# Mutating a minibinder against an IPT/TIG domain

An aspartate in a loop, with the side chains of a binder helix gathered around it, was the most distinctive residue of this site. It belonged to the target, an IPT/TIG domain-containing protein from a marine sediment metagenome, and the binder was a helical miniprotein of 93 residues. All structures and binding effects described here came from calculation, and none was measured.

Target sequence: MAYTEITVQSPTIAGVIPTNAAATLSDGNRFINTGREFVMITNNGTVNPVVVTIPTPQTINNLTIQDPTVSVAKDGIIKIIGPFPPSIYNNPVGGTDENEVYVEYDQATDVLISVFRV

Starting binder sequence: STYEEKALALLEKLKKKKGEDFEEKFFTFKAESVRALKFSGPEAKARIKKLVKEYGASEEMLELAKLFMKVDLADEPEKVEKFEKVIEEIKND

Predicted structure:
């Protein structure tokens, strides 16, 4: 399994041009999450929507939490997703990619991701 | 690609036949099916069987899913083959 890391960007009063990265199918993207981050997904594909899944690796009383999914329509539609409470979305401390959130896709052709923190 | 053209043509046919709500329902079904393929063979089958029942997936809807997976997972053909095998197994249950 391989998740390509996305550098978290901070907006300023002067404005920031987003740095976009390609969404990756094998196996997705990851970013460091403190609870103040938002993901921006751009679907520049012309064929189908992209359905983005944000895994929820934590449990509550040994019960799994359903992973949220977000559909982003084709032809340049942009969606902003978040925030991500760390107690629900962060990979466990001491494990692989600790304190990060995974972003997964059902297709990635012409799909872009950027991550912001406020 | 030829699969892309076939997928779009079948999608338009099914949208006309089943109405505009079909497209959203189909792409949700396809996305959940792709996600199910990351699990072990028996678990993937159980998850996909549940999805087929939940969505009332017709043979044409399953064919559409196979076509879109050939487009979307072109770099992961083993997942497309796994889906096709699972659907065949469910049909024989």
């Amino acid at each position: 399994m391989a998740y390509t890391e996305i550098t978290v960007q901070s907006p300023t009063i002067a404005g920031v041009i987003p740095t976009n990265a390609a969404a990756t199918l094998s196996d997705g993207n990851r970013f460091i999450n403190t609870g103040r981050e938002f993901v921006m997904i751009t679907n520049n594909g012309t064929v189908n929507p992209v359905v983005v899944t944000i895994p929820t690796p934590q449990t509550i009383n040994n019960l799994t939490i359903q992973d949220p999914t977000v559909s982003v329509a084709k032809d340049g539609i942009i969606k902003i997703i978040g925030p991500f409470p760390p107690s629900i979305y962060n990979n466990p401390v001491g494990g692989t990619d600790e304190n990060e959130v995974y972003v997964e896709y059902d297709q990635a052709t012409d799909v872009l991701i950027s991550v912001f923190r406020v | 690609s030829t699969y892309e053209e076939k997928a779009l043509a079948l999608l338009e046919k099914l949208k006309k036949k089943k109405g505009e709500d079909f497209e959203e329902k189909f792409f949700t079904f396809k996305a959940e099916s792709v996600r199910a393929l990351k699990f072990s063979g028996p678990e993937a089958k159980a998850r996909i069987k549940k999805l087929v029942k939940e969505y009332g997936a017709s043979e044409e809807m399953l064919e559409l899913a196979k076509l879109f997976m050939k487009v979307d997972l072109a770099d992961e053909p083993e997942k497309v083959e796994k889906f096709e095998k699972v659907i065949e197994e469910i049909k024989n249950d």

That aspartate was target D106. From binder helix 2, K30 formed a salt bridge with it, while A31 and V34 packed against it. Along the same helix, F27 lay on target N48 and P49, and R35 and K38 paired with target D67 and E104. Helix 4 met target N48 through F68 and D72.

Each variant carried one binder mutation and was compared with the incumbent, the best design up to that point.

## R35H

R35H, in helix 2, was predicted to be damaging. The arginine had rested against target T53 and D67 and formed a salt bridge with the latter, whereas the histidine variant could not be placed on the target with confidence. Histidine is shorter and mostly neutral, so it was probably a poor partner for that carboxylate. The starting design remained the incumbent.

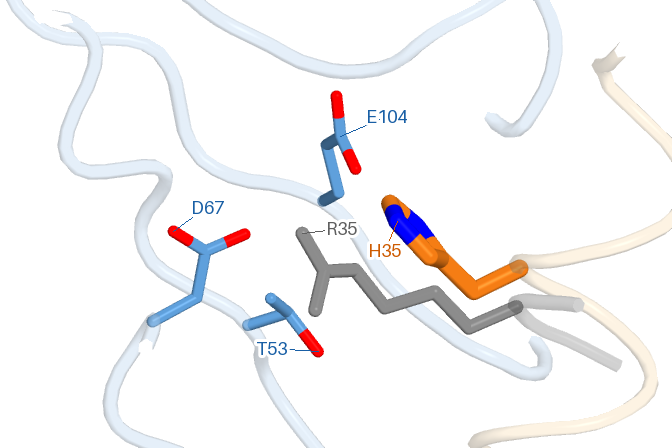
R35H is shown near target T53, D67 and E104, with the old side chain gray, the new one orange and target residues blue. In every panel, a dashed line is a polar contact in that particular model; the discussion ignores those that don't recur across predictions.

## E32R

Reversing a charge in helix 2 with E32R was computed to be highly favorable. The glutamate had made no consistent contact, but arginine packed against target Q66 and hydrogen-bonded to the backbone of D67. Binder R35 gave up its packing on D67 while keeping the salt bridge.

The gain plausibly came from a long hydrogen-bond donor reaching the target's main chain, helped by replacing negative charge with positive near an acidic loop. This variant became the incumbent.

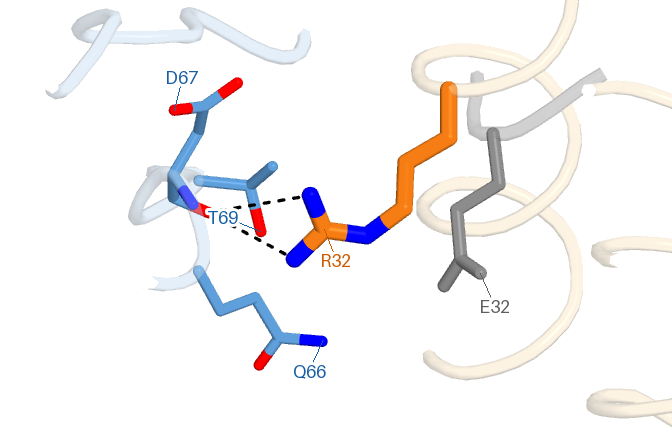
E32R is shown with target Q66, D67 and T69.

## D72E

The D72E variant underperformed badly in silico. In helix 4, the aspartate had hydrogen-bonded to target N48 and packed against Q107, close to the like charge of D106. With glutamate, no reliable binding mode emerged. The extra methylene may have disturbed the fit to N48 while leaving the repulsion unrelieved, and D72 was kept.

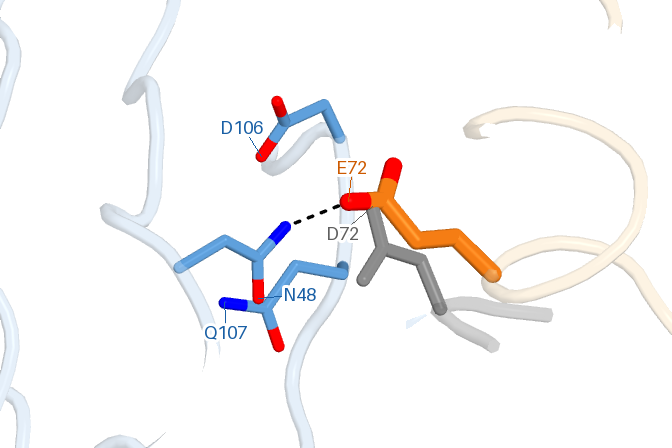
D72E is shown with target N48, D106 and Q107.

## R35E

Placing an acid in helix 2 through R35E was predicted to be severely damaging. In the incumbent, R35 lay against target P55 and formed salt bridges with D67 and E104. The variant had no dependable placement, presumably because attraction to those carboxylates had turned into repulsion. Together with the histidine result, this argued for a long, positively charged side chain, and R35 stayed.

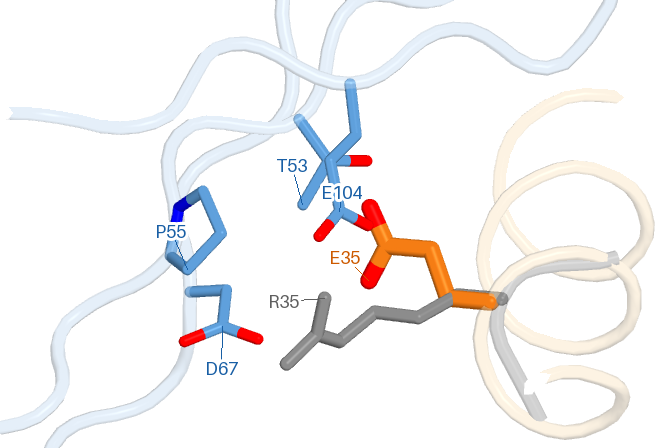
R35E, laid onto the earlier design's pose, is shown with target T53, P55, D67 and E104.

## K30L

K30L was computed to be strongly unfavorable. The helix 2 lysine had supplied the salt bridge to target D106, and with leucine the complex became uncertain. Binder side chains packed around that aspartate, and covering a carboxylate without a charged partner is generally costly, which could explain the result. The lysine was retained.

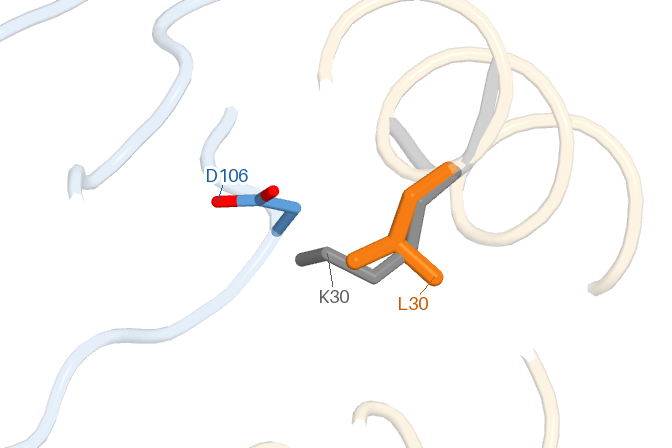
K30L, overlaid on the earlier design's pose, is shown with target D106.

## R32L

With R32L, the binder fell far behind the incumbent in silico. Arginine's packing on target Q66 and its hydrogen bond to the D67 backbone gave way to a glancing contact between leucine and T69. A shorter hydrocarbon side chain cannot donate that bond, and it apparently offered little in exchange. The mutation was discarded.

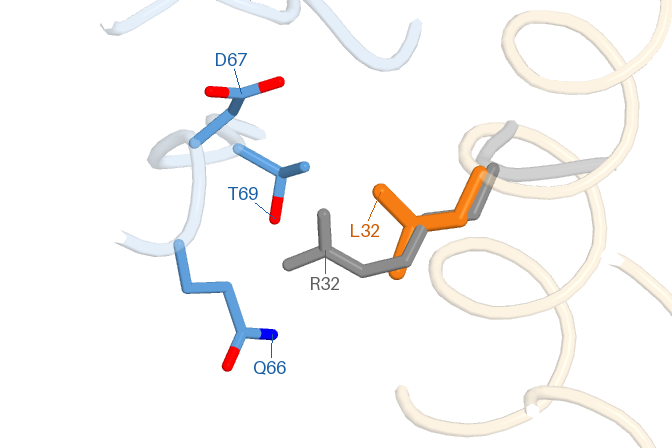
R32L is shown with target Q66, D67 and T69.

## D72N

Exchanging acid for amide in helix 4, D72N, was predicted to be advantageous. Asparagine preserved the hydrogen bond to target N48 and the packing against Q107, but no longer held a negative charge beside D106.

Relief of repulsion was therefore the likely benefit. Glutamate had kept the charge and changed the length, whereas asparagine kept the length and removed the charge. The design carrying both E32R and D72N became the incumbent.

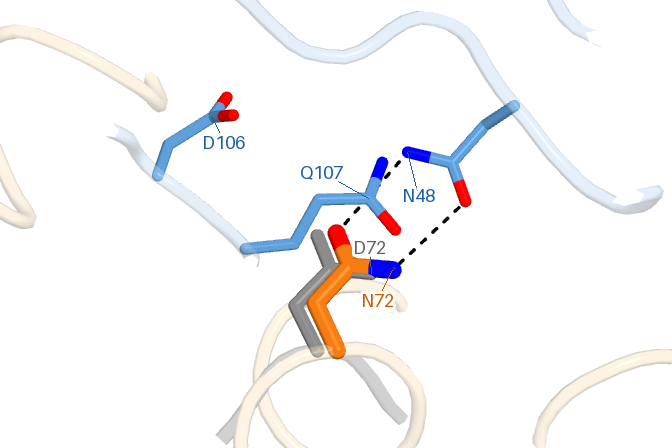
D72N is shown with target N48, D106 and Q107.

## T28S

T28S, which removed a methyl group from helix 2, was computed to be very unfavorable. Threonine had only grazed target T69, and serine made no lasting contact. Elsewhere, binder K38 gained a hydrogen bond to target Y3, but R32 lost its hold on Q66 and the D67 backbone.

The threonine sat one helical turn from R32 and may have helped position it, an indirect role that its own contact would not have revealed. T28 was kept.

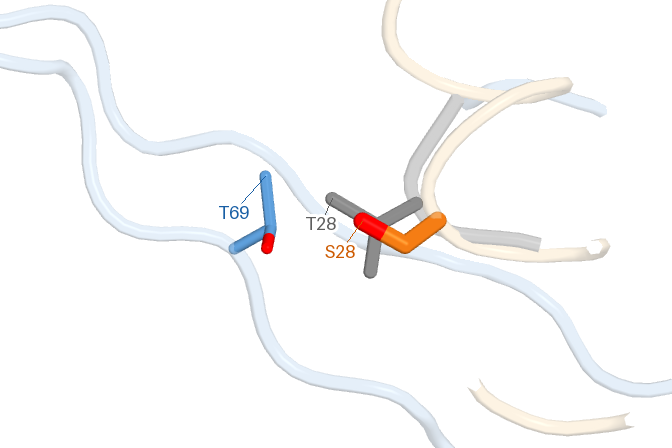
T28S is shown with target T69.

## E76Y

In the loop after helix 4, E76Y was predicted to be tolerated, with no clear gain or loss. Tyrosine packed on target L25 as glutamate had, but lacked the hydrogen bond to S26. Binder L73 lost its packing on L25, and K38 traded a hydrogen bond to the target's D27 backbone for one to Y3. These contacts seemed dispensable or replaceable, and the incumbent stood.

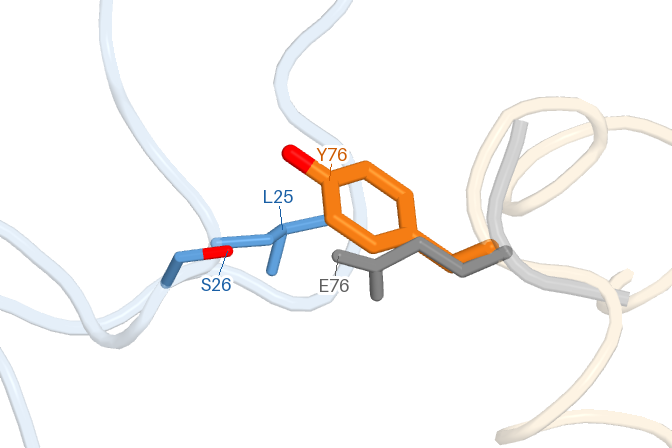
E76Y is shown with target L25 and S26.

## F27E

The helix 2 variant F27E underperformed by a wide margin in silico. Phenylalanine had packed against target N48 and P49, and no trustworthy complex was obtained with glutamate. Aromatic rings pack well on proline, while a carboxylate offers little nonpolar surface and resists leaving water, so the loss of this packing was a plausible cause. F27 stayed.

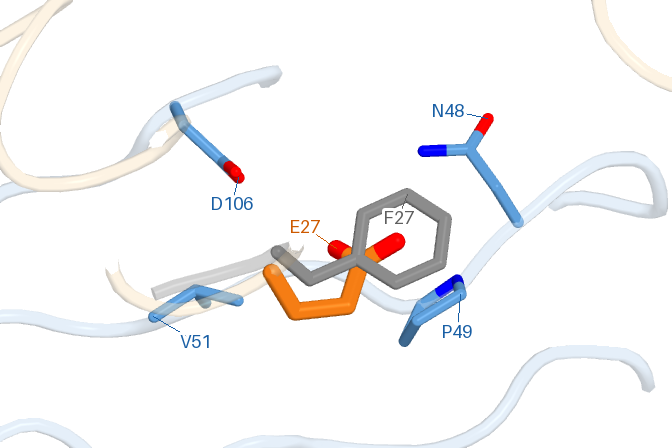
F27E, laid onto the earlier design's pose, is shown with target N48, P49, V51 and D106.

## R32E

Restoring the original glutamate with R32E was predicted to be highly damaging. The contacts with target Q66 and the D67 backbone vanished, and glutamate made no stable replacement. Binder R35 regained packing on target T53 and D67, while K38 lost its hydrogen bond to the D27 backbone. Arginine's advantage thus held with N72 present, and the reversion was rejected.

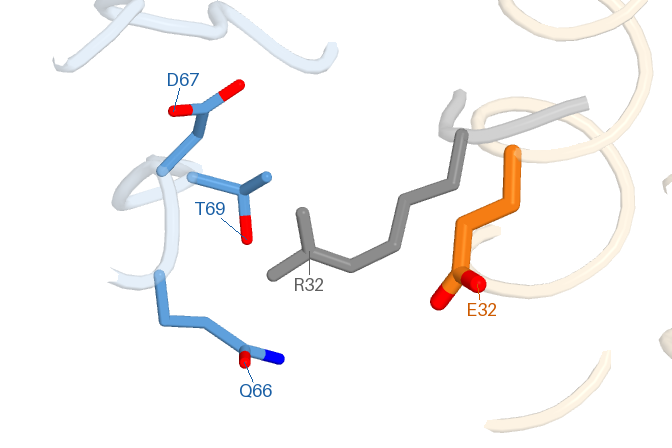
R32E is shown with target Q66, D67 and T69.

## K38N

K38N, in helix 2, was computed to be unfavorable. Lysine had packed on target M1 and D27, hydrogen-bonded to the D27 backbone and formed a salt bridge with E104. Asparagine held no persistent contact, and binder L73 and E76 also lost their packing on target L25. The amide probably lacked the reach and charge to secure this edge of the site, so K38 remained.

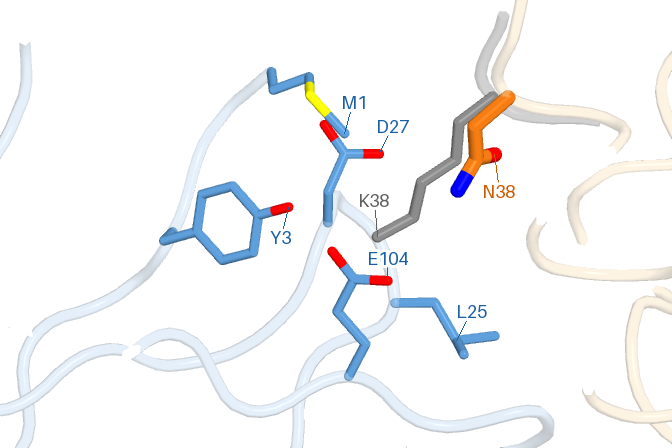
K38N is shown with target M1, Y3, L25, D27 and E104.

## R32I

The R32I variant greatly underperformed in silico. Isoleucine did not engage the target consistently, forfeiting the contacts with Q66 and the D67 backbone, and binder K38 lost its hydrogen bond to the target's D27 backbone. Like leucine and glutamate, isoleucine lacked arginine's length, positive charge and donor groups, although these variants could not separate those properties. R32 was retained.

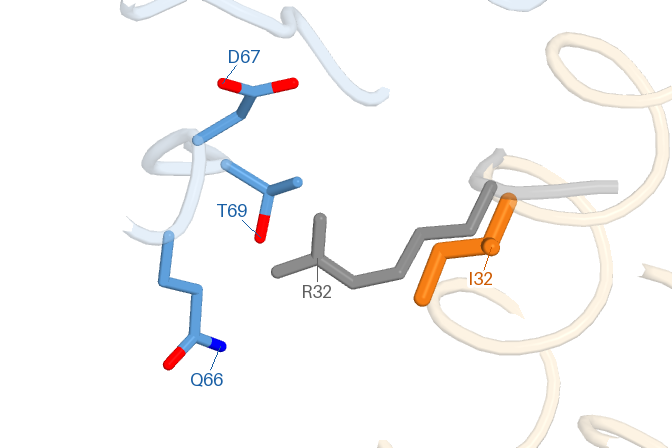
R32I is shown with target Q66, D67 and T69.

## K79L

For K79L, in helix 5, the computed effect was essentially neutral. Lysine had just brushed target L25, and leucine made no steady contact. Binder K38 lost its salt bridge to target E104 but gained a hydrogen bond to the L25 backbone, suggesting that it could change partners at little cost. The incumbent was unchanged.

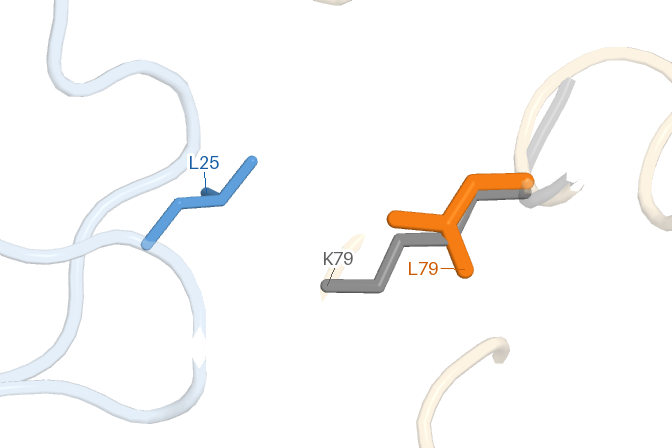
K79L is shown with target L25.

## F68R

F68R was predicted to be very damaging. The helix 4 phenylalanine had packed against target N48, and the arginine variant's position on the target was uncertain. A flexible, charged side chain may have been unable to replace the ring's flat surface, even on a target with several acidic residues. F68 was kept.

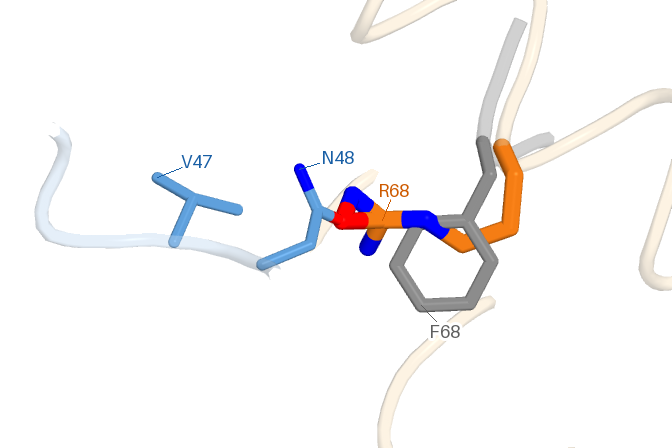
F68R is shown with target V47 and N48.

## E54D

Shortening a helix 3 side chain with E54D was predicted to be tolerated, leaving performance about level. Glutamate had made only marginal contact with target Q66, and aspartate made none that persisted. That contact appeared to contribute little, and the mutation was not adopted.

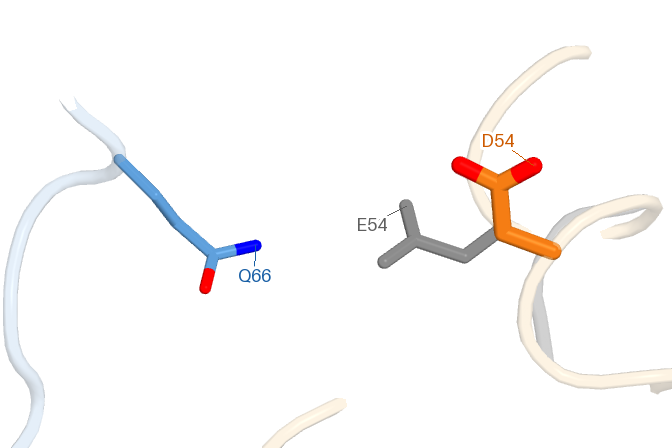
E54D is shown with target Q66.

## The resulting design

The best design overall carried E32R and D72N. It far outperformed the starting binder in silico, and its interface was modelled with confidence.

Final binder sequence: STYEEKALALLEKLKKKKGEDFEEKFFTFKARSVRALKFSGPEAKARIKKLVKEYGASEEMLELAKLFMKVNLADEPEKVEKFEKVIEEIKND

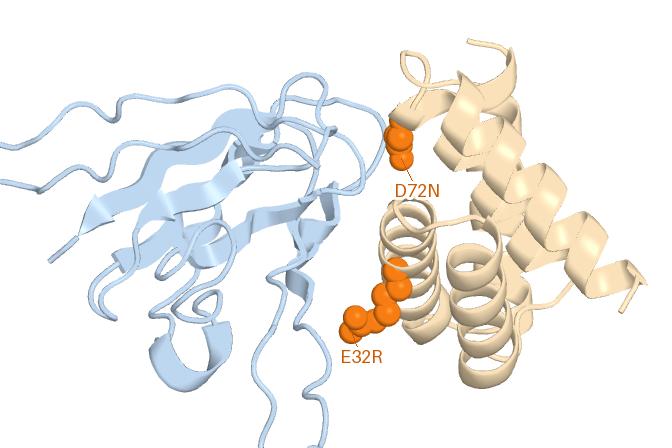
The whole final complex is shown with the target pale blue, the binder pale orange and the side chains that differ from the start as orange spheres.

## What this target wanted from a binder

The predictions favored long, positively charged side chains along binder helix 2: K30 for target D106, R32 for Q66 and the D67 backbone, R35 for D67 and E104, and K38 near D27 and E104. Around target N48, they favored aromatic packing from binder F27 and F68, with a short, neutral amide at binder position 72. T28 was worth preserving despite its faint contact, whereas binder positions 54, 76 and 79 each accepted the substitution tried, without predicted benefit.

The changes to avoid were acids at binder positions 32, 35 and 72, shorter uncharged replacements for the basic residues at 30, 32, 35 and 38, and charged replacements for F27 or F68.